Changing a minibinder against a DUF5615 domain-containing protein

The target was a DUF5615 domain-containing protein.

Target sequence: MSEKIRFHLDENVDPAIALGLRRYGIDVTTTNNVGLRTQSDQAQFKFIQETQRVLFTQDADFLIIASSRFDHPGITYCKKETRSIGEIIEALVLIYEVMTPEEMLGYIEFL

Starting binder sequence: NREIDRMIAELRAKFSGPMAFFLEIVVDAIEKAGLSDAETIKKLEELRAELEFQDPKNKRTSKRLDYYREHGLEGARRNQ

Folding the sequences together gives this model.
């Protein structure tokens, strides 16, 4: 079991966020990196479960899916147009530094 | 319908901040789904449990994040 959080970024997340996280040495996948482009939200939800990656999304549909599921590796959510790219990177780096993957299980962290 | 309205009102009264936002997202989805009254009540009961689980008042991790937001990361000891 990994000691550090690994992230998966949802399809429509600004690619600058992935770049910024990777510059901090964080393991990040994006929908394009893993061949999930145009796949359903359910397929992405299954992907994070299988890979044990914490999702970052700005899409409220994942909140709806998560509302009936507690078997996910963790979700971080940021409402569109409420934080800059830099603020999002800073918040995710903080979570990475403070939390373990086990501590994120089943939780939704609202940025 | 009347019981459903009461359940929703109770949830709205109980939760604030991010939990209120989460509540409204899911209530909107439930209302649009065209479910029977019995199915809706079940979904609202599940939503209540989810909101209680996610509520920062019930999460130890939220207090740790707040601490490091206030004091910065430089002094943090994560791996013990």

All structures and binding effects here were computed, not measured, and may be mistaken.

We begin with E50N, which came out far ahead of the starting design in the prediction. In the binder's third helix, Glu50 had simply rested against target Ser67. Asn50 kept that contact, reached target Phe70, and hydrogen-bonded to the target backbone at Ala66, Ser67 and Arg69. Binder Glu46 also met target Ser68. An amide can donate hydrogen bonds to backbone carbonyls, which a charged carboxylate cannot, and that probably explained the gain. The change was kept.

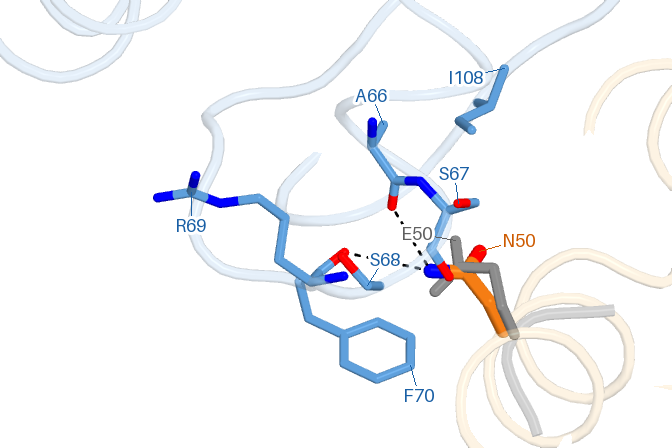
E50N, with the old side chain in gray, the new one in orange, and target Ala66, Ser67, Ser68, Arg69, Phe70 and Ile108 in blue. These views use one predicted model apiece and draw its polar contacts as dashes; the text goes by what most predictions agree on, which may be fewer bonds.

The second trial, Q54N+L73V, was more likely to bind, by the model, than the best design so far. Gln54, in the third helix, had hydrogen-bonded to the target backbone at Gly106 and Ile108 and touched Tyr107. The shorter Asn54 held only Ile108, hydrogen bond included. In the fourth helix, Leu73 had lain against target Val93, Leu94 and Glu97, whereas Val73 merely grazed the latter two. These thinner contacts did not explain the gain, and neither change could take the credit alone. Both were carried forward.

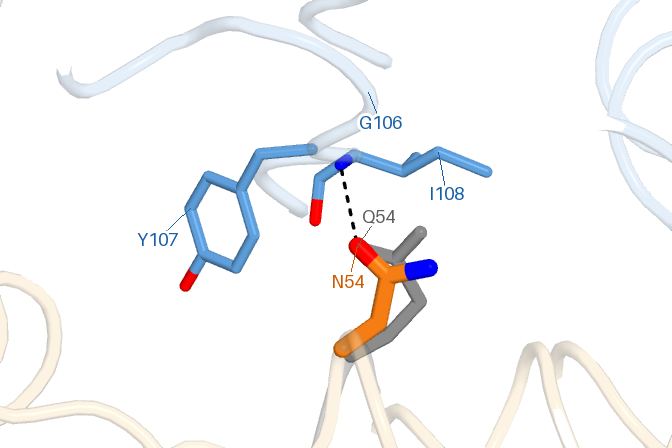
Q54N beside target Gly106, Tyr107 and Ile108.

Next came F22M, in the second helix, and the prediction hardly moved. Like the phenylalanine, Met22 nestled among target Leu63, Ser67, Ile108 and Phe110. This largely greasy patch apparently accepted a flexible hydrophobic chain as readily as a ring. Phe22 stayed.

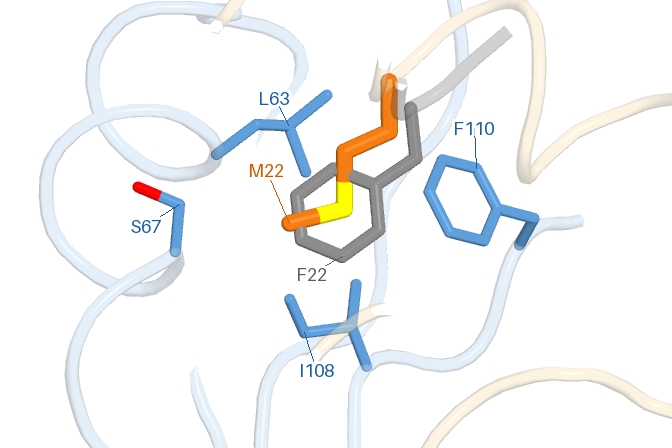
F22M among target Leu63, Ser67, Ile108 and Phe110.

K59E was expected neither to help nor to hurt. Lys59, in the third helix, had leaned on target Tyr107, while Glu59 found no lasting partner. Since the charge was reversed and the contact lost at no evident cost, this lysine probably contributed little. The change was set aside.

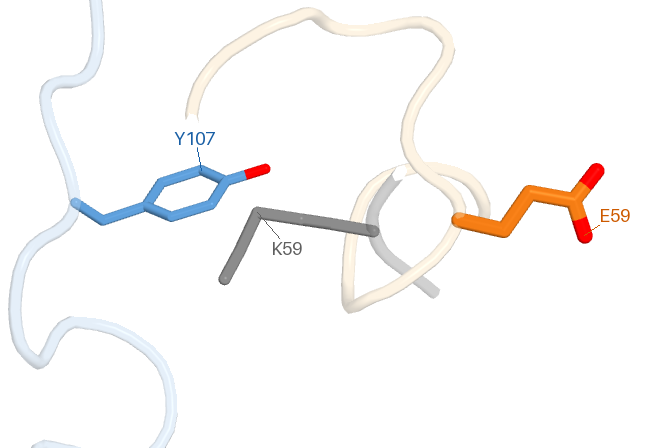
K59E with target Tyr107.

With N54H, the design came out behind in the prediction. Binder His54 still hydrogen-bonded to the backbone of target Ile108, and it added contact with Tyr107, so no missing bond accounted for the result. Perhaps the ring fitted less comfortably against this target strand than a small amide did. Asn54 remained.

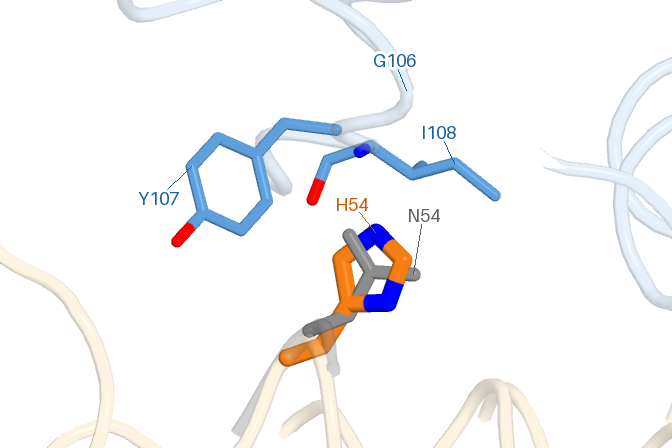
N54H alongside target Gly106, Tyr107 and Ile108.

The sixth trial, F53H+K59I, made the design far less likely to bind, by the model. In the third helix, Phe53 had sat against target Phe70, Gly106 and Tyr107, but His53 held no steady contact. Position 59 traded target Tyr107 for Ser67 and Phe70. The whole binder shifted: its Pro18 and Met19 left target Phe110, and its Phe21 left Tyr77, although its Asp28 gained a salt bridge to target Lys79. Putting a more polar ring between the target's aromatic residues may have removed an anchor, but the trial did not separate that from the effect of Ile59. Both were dropped.

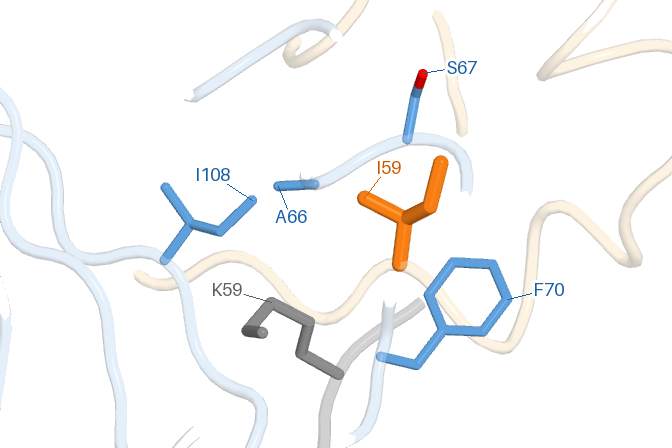
K59I, with the old binder laid onto the new pose, near target Ala66, Ser67, Phe70 and Ile108.

Then N54L was tried, and it was expected to hurt a great deal. Leucine is close to asparagine in size, but its side chain cannot form hydrogen bonds. Binder Leu54 gave up the bond to the backbone of target Ile108 and lay against Phe70 and Tyr107 instead. The losses spread, with binder Asn50 losing its bond to target Ala66 and binder Met19 parting from target Phe110. A polar link at position 54 thus seemed to help seat the wider interface, and Asn54 was retained.

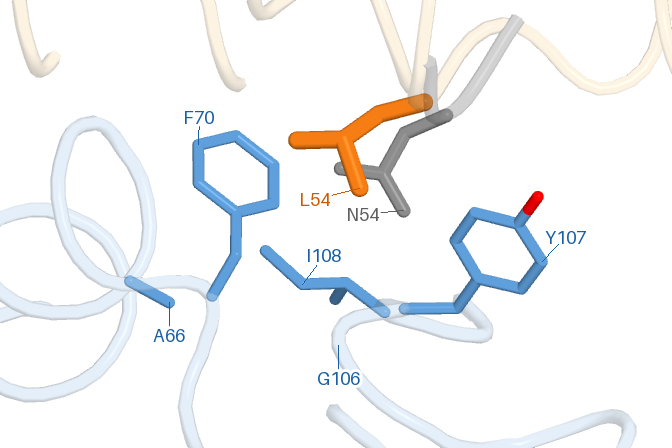
N54L with target Ala66, Phe70, Gly106, Tyr107 and Ile108.

R69L, in the binder's third helix, came out about level with the best design so far. The binder's Arg69 had formed a salt bridge with target Glu109, whereas Leu69 touched target Ala91 and Leu94. Either the hydrophobic contact made up for the charge pair, or neither mattered much. The change was not kept.

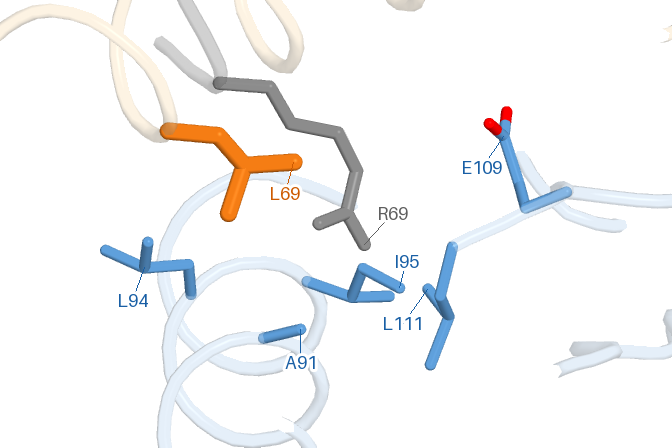
R69L near target Ala91, Leu94, Ile95, Glu109 and Leu111.

One helical turn away, L65S left the design about as likely to bind, by the model. Binder Leu65 had touched target Met99 and Glu109, and the small, polar serine kept neither contact. The pose shifted, and the salt bridge to target Glu109 passed from binder Arg69 to binder Arg64, which also hydrogen-bonded to target Tyr107. That rearrangement may have offset the loss. Leu65 stayed.

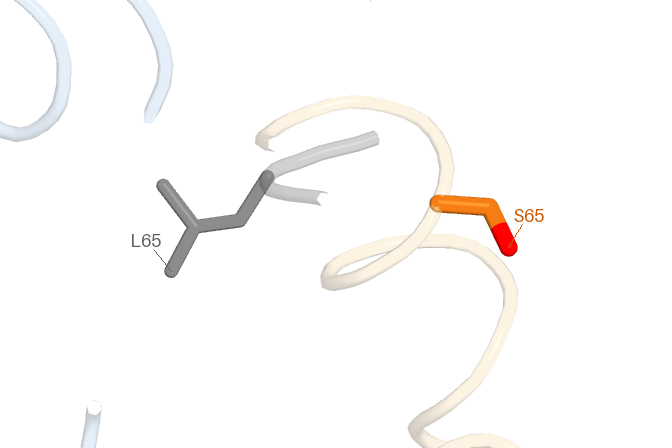
L65S, with the old binder laid onto the new pose and no target residue close enough to draw.

In the tenth trial, N50T fell behind in the prediction. Binder Thr50 still hydrogen-bonded to the backbone of target Ser67, but the bonds to target Ala66 and Arg69 were gone, as was the contact with Phe70. Taken with the original glutamate, this suggested that polarity alone was not enough, and that the site suited the reach and hydrogen-bond donors of an amide. Asn50 kept its place.

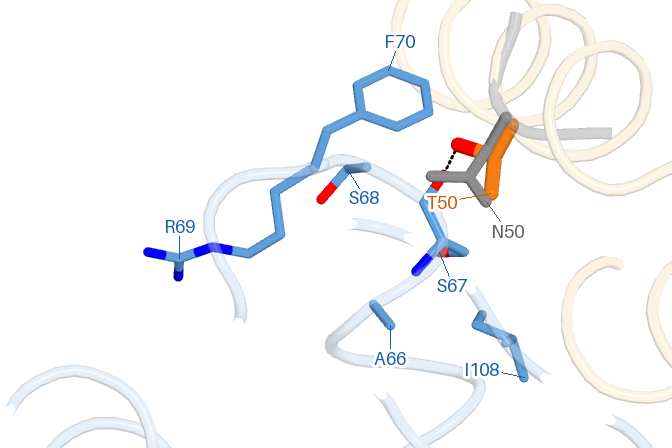
N50T beside target Ala66, Ser67, Ser68, Arg69, Phe70 and Ile108.

A49F+L65H, both in the third helix, was expected to hurt. Phe49 settled against target Phe70, which Ala49 had only brushed, while His65 lost the leucine's contacts with target Met99 and Glu109. Binder Thr61 also left target Glu103, and binder Arg69 lost its salt bridge. Recall that serine at position 65 had shed similar contacts without a penalty, so we cannot simply blame the histidine. Neither change was adopted.

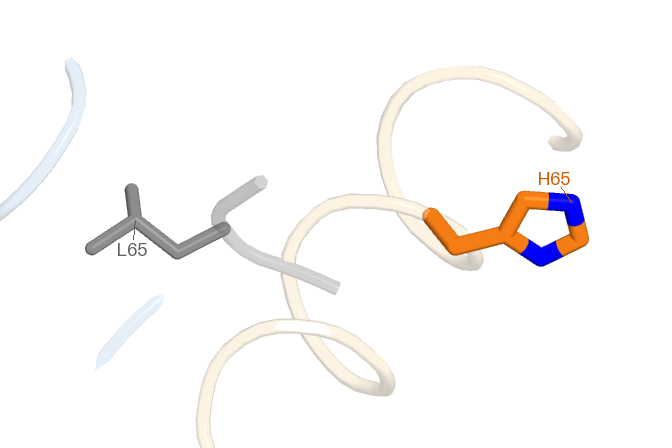
L65H, with the old binder overlaid on the new pose and no target residue within drawing range.

Y68L made little difference to the prediction. In the third helix, Leu68 covered target Leu94 and Val98 just as Tyr68 had. Those aliphatic side chains presumably needed only a nonpolar partner, with no special use for the ring or its hydroxyl. The design continued with Tyr68.

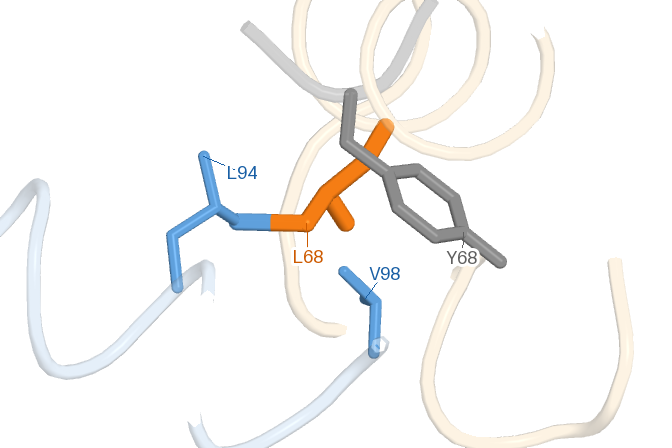
Y68L against target Leu94 and Val98.

Back in the second helix, I25V+A29G finished roughly even with the best design so far. Val25 kept the isoleucine's contacts with target Ala60 and Ile64 and added Leu63, while Gly29 only skimmed target Ile64, where the alanine had rested. The patch seemed to tolerate this joint trimming, but the pair was not carried forward.

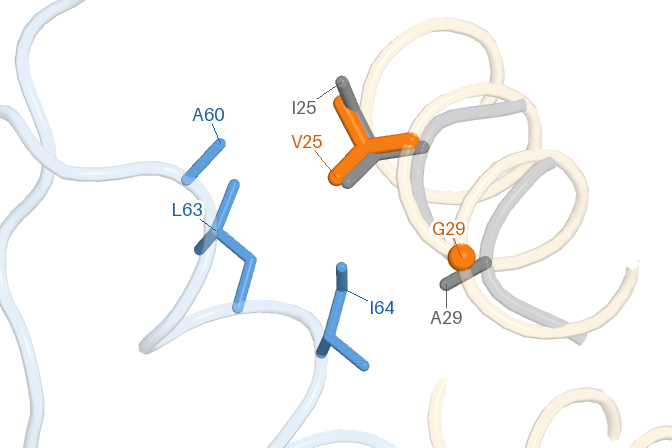
I25V+A29G facing target Ala60, Leu63 and Ile64.

I25M was less likely to bind, by the model. Binder Met25 reached target Ala60 but lost Ile64, which both isoleucine and valine had touched. A compact, branched side chain may have matched this face of the target helix better than a long, flexible one. Ile25 was left in place.

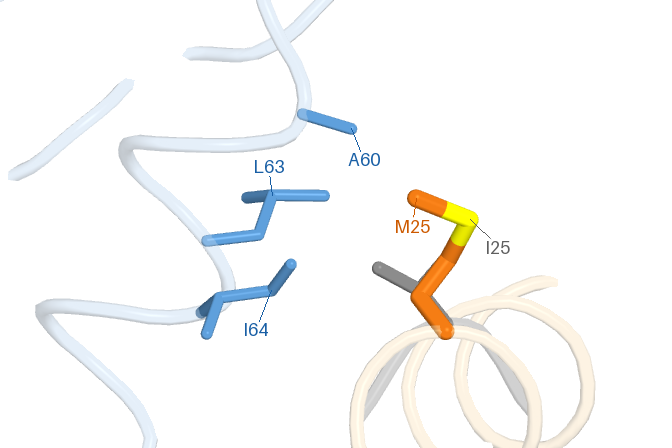
I25M facing target Ala60, Leu63 and Ile64.

P56K came out ahead in the prediction. Neither proline nor lysine at this third-helix position made steady contact with the target, so the effect was probably indirect. Neighboring Lys57 now hydrogen-bonded to the backbone of target Glu103 and lay against Glu103 and Tyr107. Meanwhile, binder Lys59 left target Tyr107, binder Thr61 left target Glu103, and binder Arg69 lost its salt bridge. Proline constrains the backbone and lacks the amide hydrogen a helix uses, so replacing it may have let this segment settle differently. The change joined the best design so far.

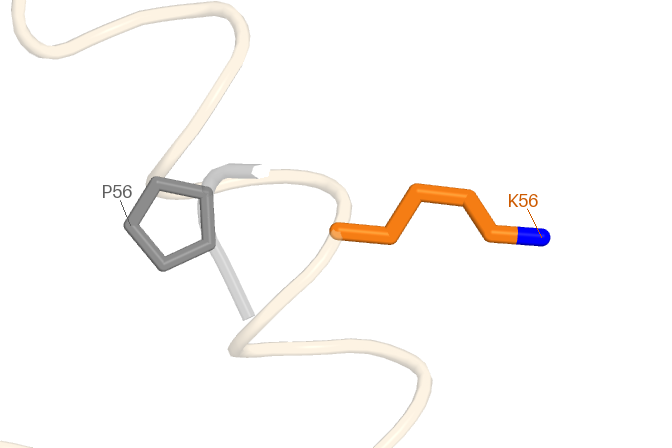
P56K, with no target residue near enough to be drawn.

V26W+N54H landed far behind that design in the prediction. In the second helix, Val26 had touched target Ser67; Trp26 added a hydrogen bond to it and reached target Ile64. But His54, though touching target Tyr107 and Ile108, lost the backbone bond, and binder Asn50 lost its bonds to target Ala66 and Arg69. N54H alone had already fallen behind in an earlier design, and the bulky tryptophan may have disturbed the fit further. Both were discarded.

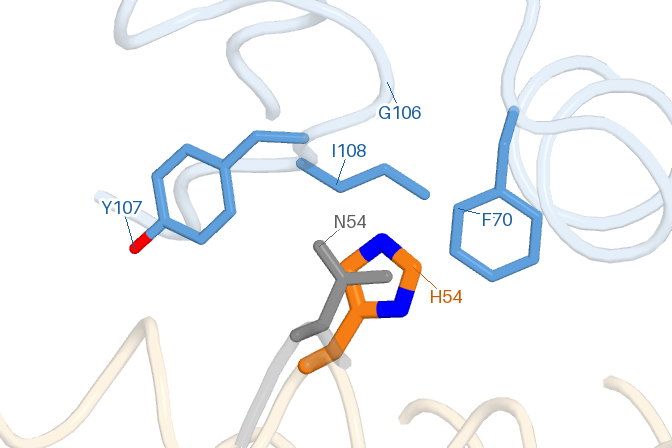
N54H near target Phe70, Gly106, Tyr107 and Ile108.

The best design overall therefore carried E50N+Q54N+P56K+L73V. It came out far ahead of the start in the prediction, and its interface was modelled with confidence.

Final binder sequence: NREIDRMIAELRAKFSGPMAFFLEIVVDAIEKAGLSDAETIKKLEELRANLEFNDKKNKRTSKRLDYYREHGVEGARRNQ

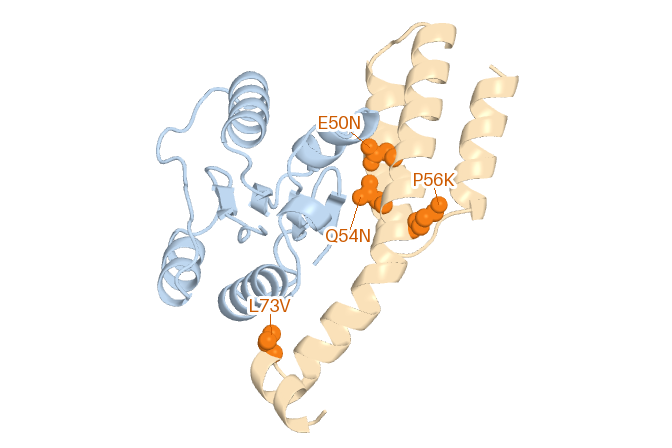
The whole final complex, with the target in pale blue, the binder in pale orange, and side chains that differ from the start as orange spheres.

So what did this target want from a binder? Above all, the predictions favored small amides that could hydrogen-bond to its backbone: binder Asn50 at target Ala66, Ser67 and Arg69, and binder Asn54 at target Ile108. Around them, the favored design was hydrophobic. Its Phe53 lay against target Phe70 and Tyr107, its Pro18, Met19, Phe21 and Phe22 gathered around target Phe110, and a branched side chain at position 25 met target Ala60 and Ile64. Lysine was preferred to proline at binder position 56. Binder positions 22 and 68 each accepted another hydrophobic residue, and single changes at 59, 65 and 69 mattered little.

The predictions argued against glutamate or threonine at binder position 50, histidine or leucine at 54, and methionine at 25. They also disfavored F53H+K59I, A49F+L65H and V26W+N54H as pairs. Each of those pairs gained contacts and still fell behind, so the model favored preserving the fit of the backbone hydrogen bonds and their hydrophobic surroundings over simply adding new contacts.